User: The target is a Streptomyces nucleic acid-binding protein, possibly just one domain: MAETYDFPSDLLAGQEELHQVRAELLALLKRLPWSVEPLDGFSDTGGWRKVERPASPGWSPDEQAEVEKLRQRELELAVFVSGHRYWSEVAPPAKVEARMSLKRAGDGVAPV

The starting antibody Fv is: VH: QVQLQESGPGLVKPSQTLSLTCSFSGFSPTTGIIIYGWIRQPSGKGLEWLAYIINDDYILYNPSLKSRLTISKDTSKNQVSLKITSVTAADTAVYFCARNKGYTLAYWGQGTLVTVSS VL: DIQMTQSTSSLSASVGDRVTITCRASQRIDDYLAWYQQKPGKAVKLLIYYNFALQSGVPSRFSGSGSGTDYTLTISSLQQEDFATYFCQQIEIFPWTFGQGTKLEIK

The two are predicted to dock like this:
């Protein structure tokens, strides 16, 4: 019932930033063309389902650098969260649930 | 230009220690997180992660092998090593090393076959 | 740990076919999935990361789709060099874990 986890504030802050970086990264990737390199378009209409891809202009050097910056920050935060000393303090039976609870807290959905 | 190459004994007897080395080259210096992983594949089966070493100080071992595993990195030799103690026939597999680019394992070796047999 | 399942262990197809390979995660991974190609005696090759991002040097006939726990790799207009084993991997949380693989064989 009162099994809420008292996460250290730095662990919570790390998870929250990880969620924000991931949201920014995925939003950026969805705005960008479907390929990093310029590629011709593709169309396959031979099956019952049509597959089409418009030509891709590729990503600019600035766009590539921004994606790489976000990927690097994502990795730093994921390593910080996964390697936090708090996890050595959680009994093994509760460890999986505690990690899932942290993830939910970090994405702005608190258990009620 | 970026290369990873596994080397290992080929044949190991049961109960012995299996030692593997991954030699890496062609990587630019980086300020980011560097991850090396060891992954194995028994014949006709899937990939099984064994260990990750992250920036030389954060190590993850697959709990199914528990204390049988030791991963280490020697940056001066450009090598990552894995040891598996007390091997059995179940440890027969192709062994791969891999390295990250950002949040993915982008660079892999060709794999080295290790057979555990009497 | 997140378990990755590829329920189909092998597929047969012909050059020119459209092929789909599926992968399921034991919990939501929300696009944190990579696809790899493996040929015997060769280094494993990353094809797709973040479910939909094509790795540099990978042909445009490869694409990823799906969401939540269910994901698909599609190869449009299959080529001779595409006969290989394909693996999914979740990259949402450490440890990063793999599916069993799907072998794509020539019919």
């Amino acid at each position: 019932m009162a099994e809420t986890y008292d996460f250290p504030s730095d662990l919570l802050a790390g998870q929250e930033e990880l969620h924000q970086v991931r949201a920014e990264l995925l939003a950026l990737l969805k705005r960008l063309p479907w390929s990093v390199e310029p590629l011709d378009g593709f169309s396959d209409t031979g099956g019952w389902r049509k597959v089409e891809r418009p030509a891709s202009p590729g990503w600019s050097p600035d766009e590539q650098a921004e994606v790489e910056k976000l990927r690097q920050r994502e990795l730093e935060l994921a390593v910080f969260v996964s390697g936090h000393r708090y996890w050595s303090e959680v009994a093994p039976p509760a460890k999986v649930e505690a990690r899932m609870s942290l993830k939910r807290a970090g994405d702005g959905v608190a258990p009620v | 230009q970026v290369q990873l190459q596994e080397s290992g004994p080929g044949l190991v007897k049961p109960s012995q220690t299996l030692s593997l080395t991954c030699s890496f080259s062609g990587f630019s210096p980086t300020t980011g997180i560097i991850i090396y992983g060891w992954i194995r594949q028994p014949s006709g089966k899937g990939l099984e992660w064994l260990a990750y070493i992250i920036n030389d100080d954060y190590i993850l071992y697959n709990p199914s092998l528990k204390s049988r595993l030791t991963i280490s990195k020697d940056t001066s030799k450009n090598q990552v090593s894995l040891k598996i103690t007390s091997v059995t026939a179940a440890d027969t597999a192709v062994y791969f090393c891999a390295r990250n680019k950002g949040y993915t394992l982008a660079y892999w070796g060709q794999g080295t076959l290790v057979t555990v047999s009497s | 740990d997140i378990q990755m399942t590829q329920s189909t262990s092998s597929l047969s197809a012909s050059v020119g076919d459209r092929v789909t390979i599926t992968c399921r995660a034991s919990q939501r991974i929300d696009d944190y999935l990579a696809w790899y190609q493996q040929k015997p005696g060769k280094a494993v090759k990353l094809l797709i990361y973040y479910n939909f991002a094509l790795q540099s040097g990978v042909p445009s006939r490869f694409s990823g789709s799906g969401s939540g726990t269910d994901y698909t790799l599609t190869i449009s207009s299959l080529q001779q060099e595409d006969f290989a084993t394909y693996f999914c991997q979740q990259i949402e949380i450490f440890p990063w874990t793999f599916g069993q693989g799907t072998k794509l064989e020539i019919k």

Where do they meet?

Model: Mainly on target helices, where hydrophobic L26, L29, L75 and V79 lie among charged R22, K30, R71, E74 and K103. Structures and outcomes here are all computed predictions, with no laboratory measurement behind them. HC and LC mark the binder's heavy and light chains, unprefixed residues are the target's, and numbering is sequential along each chain.

User: What is the verdict on LC S56K with LC I93E?

Model: LC S56 in CDR-L2 hydrogen-bonds to E37, while LC I93 in CDR-L3 has no stable partner. The pair is predicted to be beneficial and becomes the parent, the base for further changes. The lysine rests against E37, and the glutamate forms salt bridges with R99 and K103. Engaging that basic patch plausibly helps, though neither change is isolated.

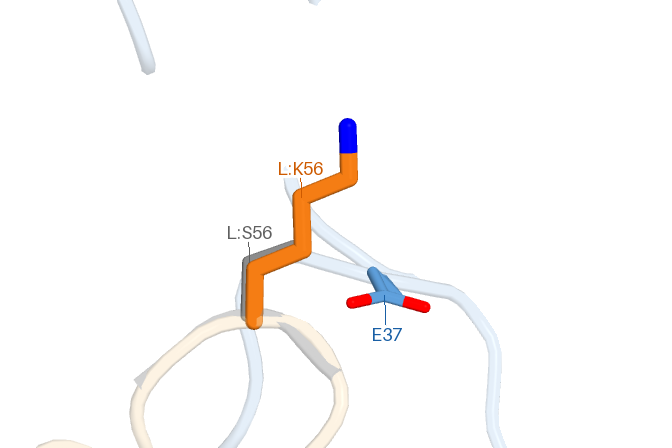
LC S56K beside E37, with the old side chain gray, the new one orange and target residues blue. These views use one predicted model apiece and draw its polar contacts as dashes; only those that persist from model to model count as bonds in the text.

User: How do LC Y50L and LC F94Y affect the favourability of binding?

Model: LC Y50 touches L25, L29 and R71 and hydrogen-bonds to E74; LC F94 lies against A78, V79 and S82. Predicted favourability falls sharply, so the parent stays. No reliable binding arrangement emerges, leaving no contacts to explain the drop.

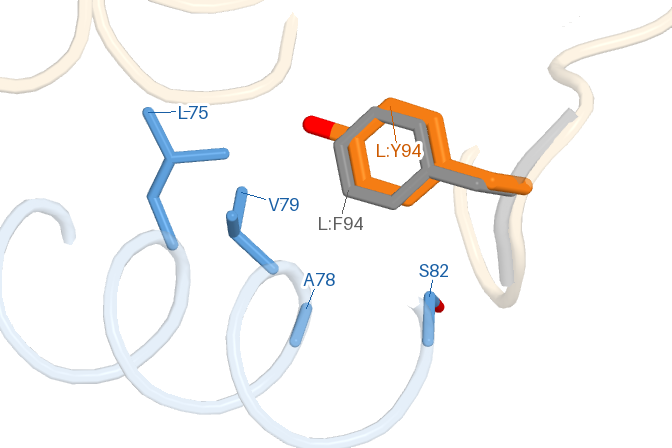
LC F94Y with L75, A78, V79 and S82.

User: Do HC Y58D and LC D31T raise, lower or preserve binding?

Model: HC Y58 in CDR-H2 hydrogen-bonds to S82 and touches G83; LC D31 in CDR-L1 meets L26 and pairs with K30. The changes lower predicted binding. The replacements only graze V79 and L26, respectively, so losing the ring's contacts, the salt bridge or both may be responsible.

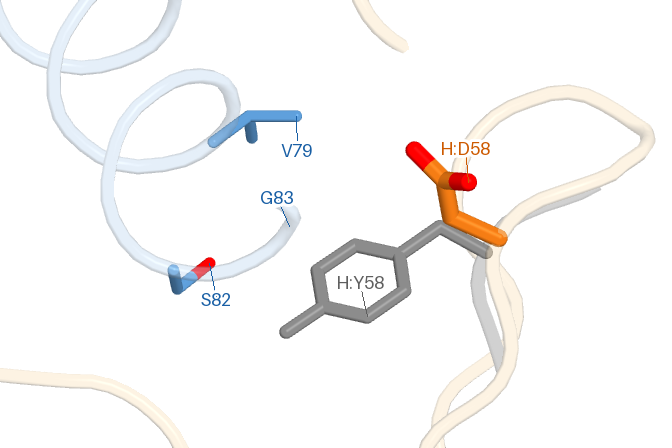
HC Y58D with V79, S82 and G83.

User: Do LC F52P and LC K56S push affinity up or down?

Model: LC F52 covers L26, L29 and K30, and LC K56 touches E37. Predicted affinity moves in neither direction. Proline makes no lasting contact, while serine regains its E37 hydrogen bond. Either the ring is dispensable or the effects offset each other.

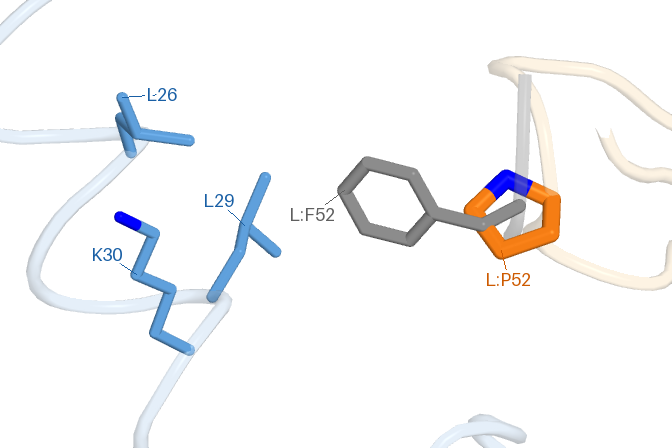
LC F52P with L26, L29 and K30.

User: Is LC D31M with LC Y32R a gain or a loss?

Model: LC D31 contacts L26 and K30; LC Y32 touches R22 and L26 and hydrogen-bonds to E74. The prediction is a wash. Methionine finds no steady partner, and arginine sits against the similarly charged R22. New contacts elsewhere, including a hydrogen bond from LC Y49 to R71, may compensate.

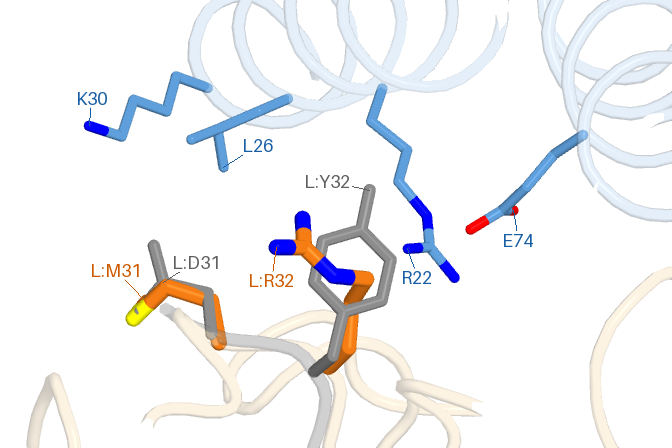
LC Y32R and LC D31M with R22, L26, K30 and E74.

User: Verdict on LC Y50N with LC L54Y?

Model: In CDR-L2, LC Y50 contacts L25, L29, R71 and E74, while LC L54 leans on W34. The design is predicted to be neutral. Asparagine merely brushes L29, but the new tyrosine reaches W34 and S35 and hydrogen-bonds to R53, perhaps repaying the loss.

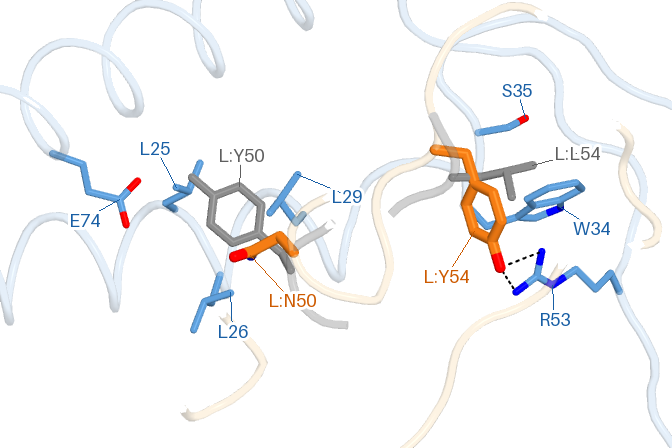
LC L54Y and LC Y50N with L29, W34, S35, R53 and E74.

User: What happens to favourability with HC Y103S and LC Y32M?

Model: HC Y103 in CDR-H3 hydrogen-bonds to R22 and touches E74, L75 and A78; LC Y32 contacts R22, L26 and E74. Computed favourability goes up, making this the parent. Serine hydrogen-bonds to E74, methionine lies against R22 and L26, and HC I35 and LC W96 gain contact with L75. Removing the bulky rings may let their neighbours settle onto the helix.

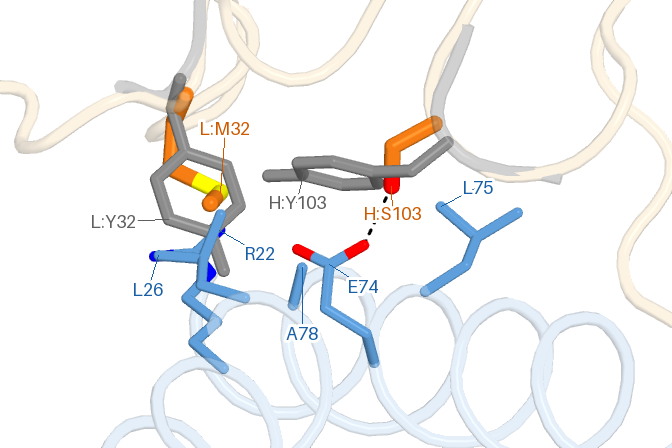
HC Y103S and LC Y32M with R22, L26, E74, L75 and A78.

User: Do LC Y49D and LC F94H raise, lower or preserve binding?

Model: Framework residue LC Y49 rests on R71, and LC F94 spans L75, A78, V79 and S82. The changes lower modelled binding. Aspartate forms a salt bridge with R71, while histidine makes only a backbone hydrogen bond to R99. These polar contacts probably fail to replace the lost packing.

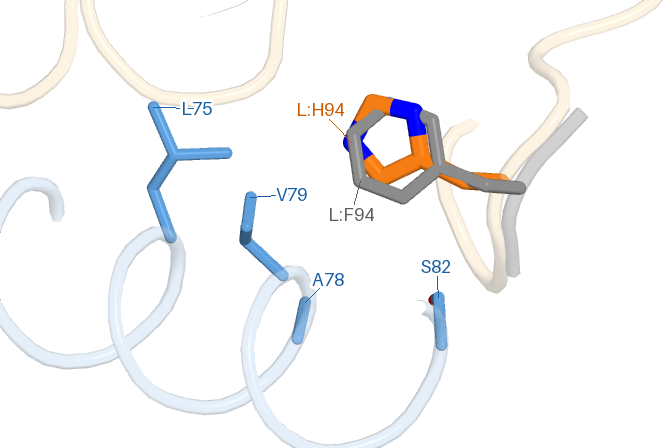
LC F94H with L75, A78, V79 and S82.

User: Which way do HC I54W and LC E93W push affinity?

Model: HC I54 touches V79, and LC E93 pairs with R99 and K103. Neither way, by prediction. HC W54 keeps the V79 contact, and LC W93 spreads over V81, S82, W87 and R99, suggesting that broad packing can substitute for charge pairing.

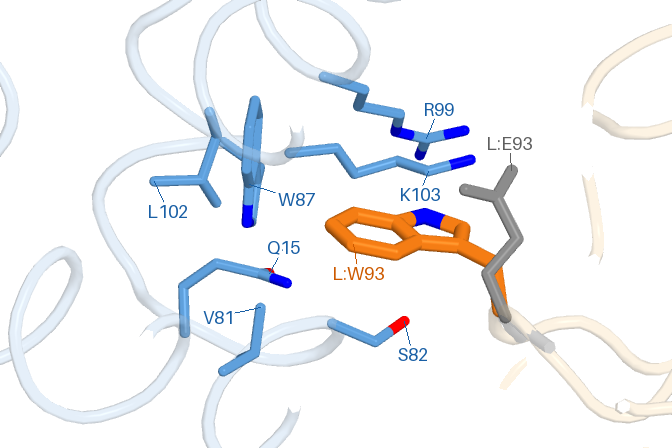
LC E93W with V81, S82, W87, R99 and K103.

User: Is LC D31E with LC E92L a gain or a loss?

Model: In this parent, LC D31 touches L26, and LC E92 forms salt bridges with R22 and K103. Neither is predicted. The longer LC E31 reaches K30, while leucine loses both bridges but retains the backbone hydrogen bond to R22. That bond may matter more than the charge, or the changes may cancel.

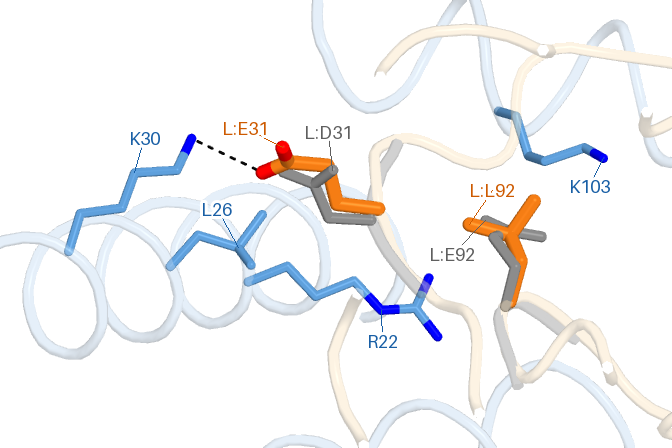
LC E92L and LC D31E with R22, L26, K30 and K103.

User: Verdict on LC E92D with LC F94L?

Model: LC E92 pairs with R22 and K103; LC F94 covers L75, A78, V79 and S82. The expected effect is neutral. Aspartate keeps both bridges, and leucine holds only V79, so a smaller hydrophobic contact apparently suffices.

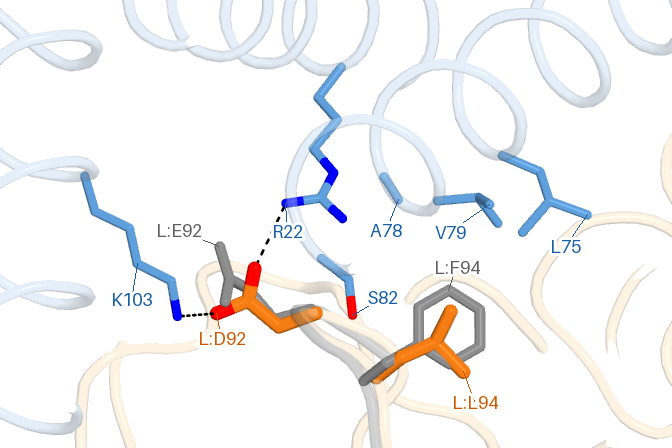
LC F94L and LC E92D with R22, L75, V79 and K103.

User: How does favourability respond to LC F52I and LC E93D?

Model: LC F52 meets L26, L29 and K30, and LC E93 bridges R99 and K103. Predicted favourability is essentially unaffected. Isoleucine still touches L29 and K30, and aspartate keeps both bridges, probably preserving the useful chemistry.

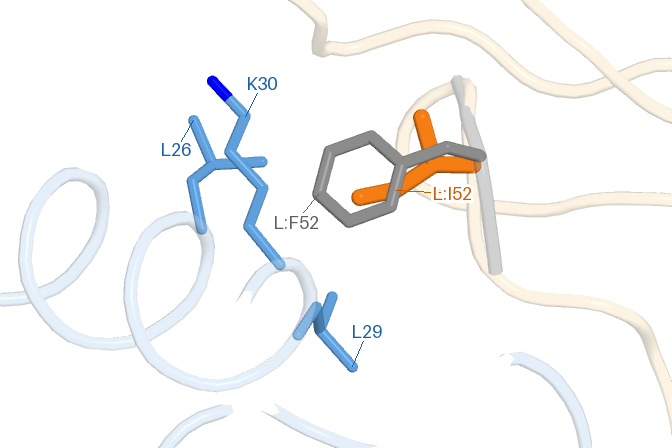
LC F52I with L26, L29 and K30.

User: Do LC M32Q and LC K56R raise, lower or preserve binding?

Model: LC M32 lies against R22 and L26, while LC K56 skims V36 and E37. The changes preserve predicted binding. Glutamine retains only R22; arginine presses against V36 and E37 and hydrogen-bonds to Q64, possibly an even trade.

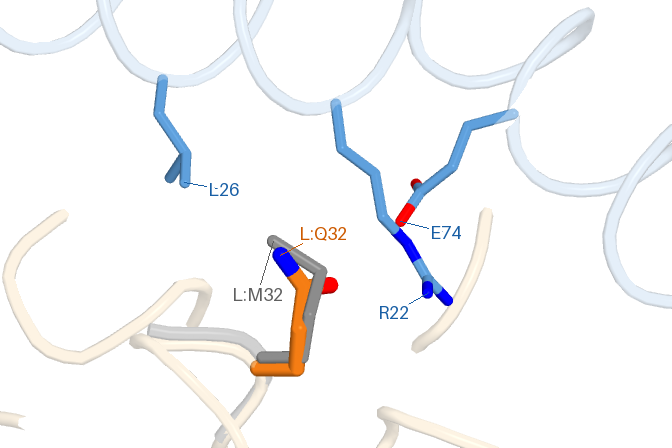
LC M32Q with R22, L26 and E74.

User: Do HC I33R and LC K56H move affinity up or down?

Model: HC I33 in CDR-H1 touches L75 and E76, and LC K56 hardly reaches V36 and E37. Modelled affinity holds level. Arginine adds V79 and a salt bridge with E76, and histidine hydrogen-bonds to E37. The cost of stripping water from these polar groups may cancel their benefit.

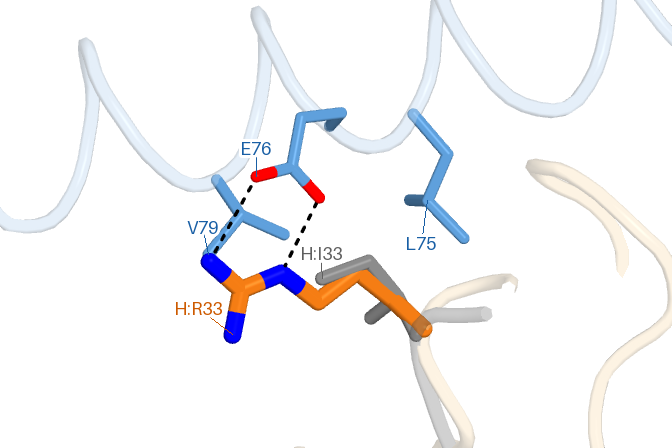
HC I33R with L75, E76 and V79.

User: Is HC I33L with HC S103Y a gain or a loss?

Model: HC I33 contacts L75 and E76, and HC S103 hydrogen-bonds to E74. The prediction is a loss. Leucine adds V79, while tyrosine covers E74, L75 and A78 without serine's hydrogen bond. LC W96 loses L75, hinting that the ring crowds this spot.

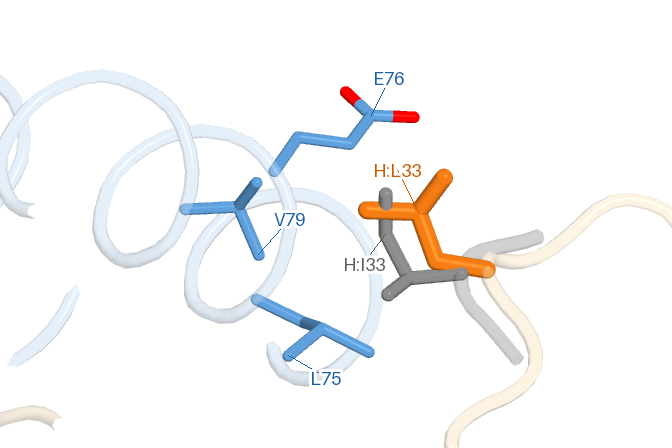
HC I33L with L75, E76 and V79.

User: Verdict on HC I33L with LC F94L?

Model: HC I33 meets L75 and E76; LC F94 meets L75, A78, V79 and S82. The predicted effect is neutral. HC L33 again adds V79, and LC L94 retains only V79. Since HC I33L is tolerated here, HC S103Y is the likelier cause of the previous loss.

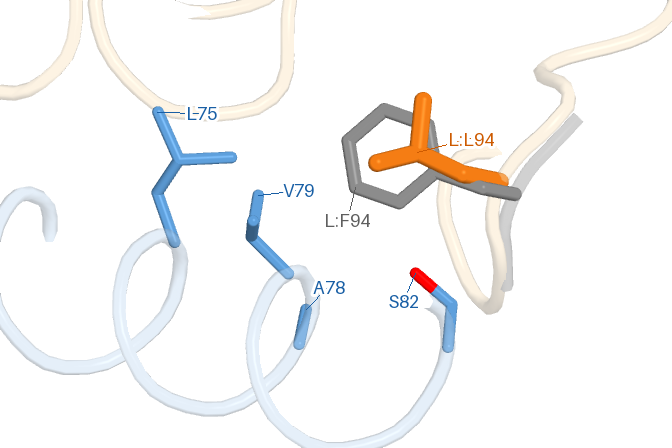
LC F94L with L75, A78, V79 and S82.

User: Which design is best overall?

Model: The one carrying HC Y103S, LC Y32M, LC S56K and LC I93E. It is predicted to bind far better than the start, with a confidently modelled interface: VH: QVQLQESGPGLVKPSQTLSLTCSFSGFSPTTGIIIYGWIRQPSGKGLEWLAYIINDDYILYNPSLKSRLTISKDTSKNQVSLKITSVTAADTAVYFCARNKGSTLAYWGQGTLVTVSS VL: DIQMTQSTSSLSASVGDRVTITCRASQRIDDMLAWYQQKPGKAVKLLIYYNFALQKGVPSRFSGSGSGTDYTLTISSLQQEDFATYFCQQIEEFPWTFGQGTKLEIK

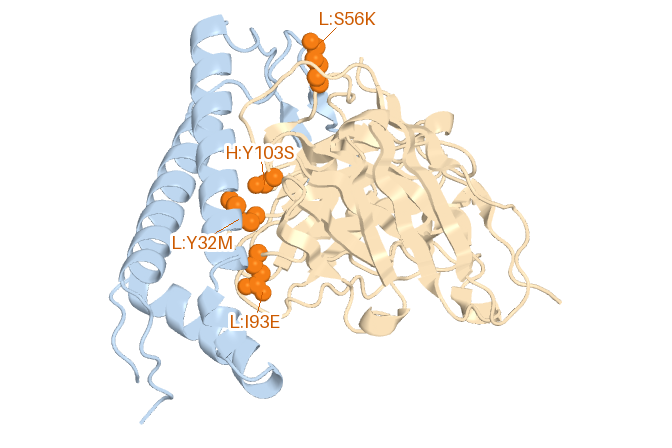
The final complex, with the target pale blue, the binder pale orange and the changed side chains as orange spheres.

User: What does this target want from a binder?

Model: The predictions favour hydrophobic cover for L75 and V79, supplied by HC I33, HC I35, HC I54, LC W96 and phenylalanine or leucine at LC 94. Nearby, they favour a small hydrogen-bonding side chain at HC 103 facing E74, together with methionine at LC 32. HC Y58 holds S82 and G83, while LC Y50 links L25 and L29 to E74. Acids at LC 92 and LC 93 suit R22, R99 and K103, although some uncharged replacements are tolerated in paired changes. LC 52 and LC 56 accept varied side chains.

The predictions argue against restoring tyrosine at HC 103, and against the pairs LC Y50L with LC F94Y, LC Y49D with LC F94H, and HC Y58D with LC D31T. Polar rings at LC 94 are therefore suspect, though never tested alone. An extra salt bridge does not by itself ensure better predicted binding.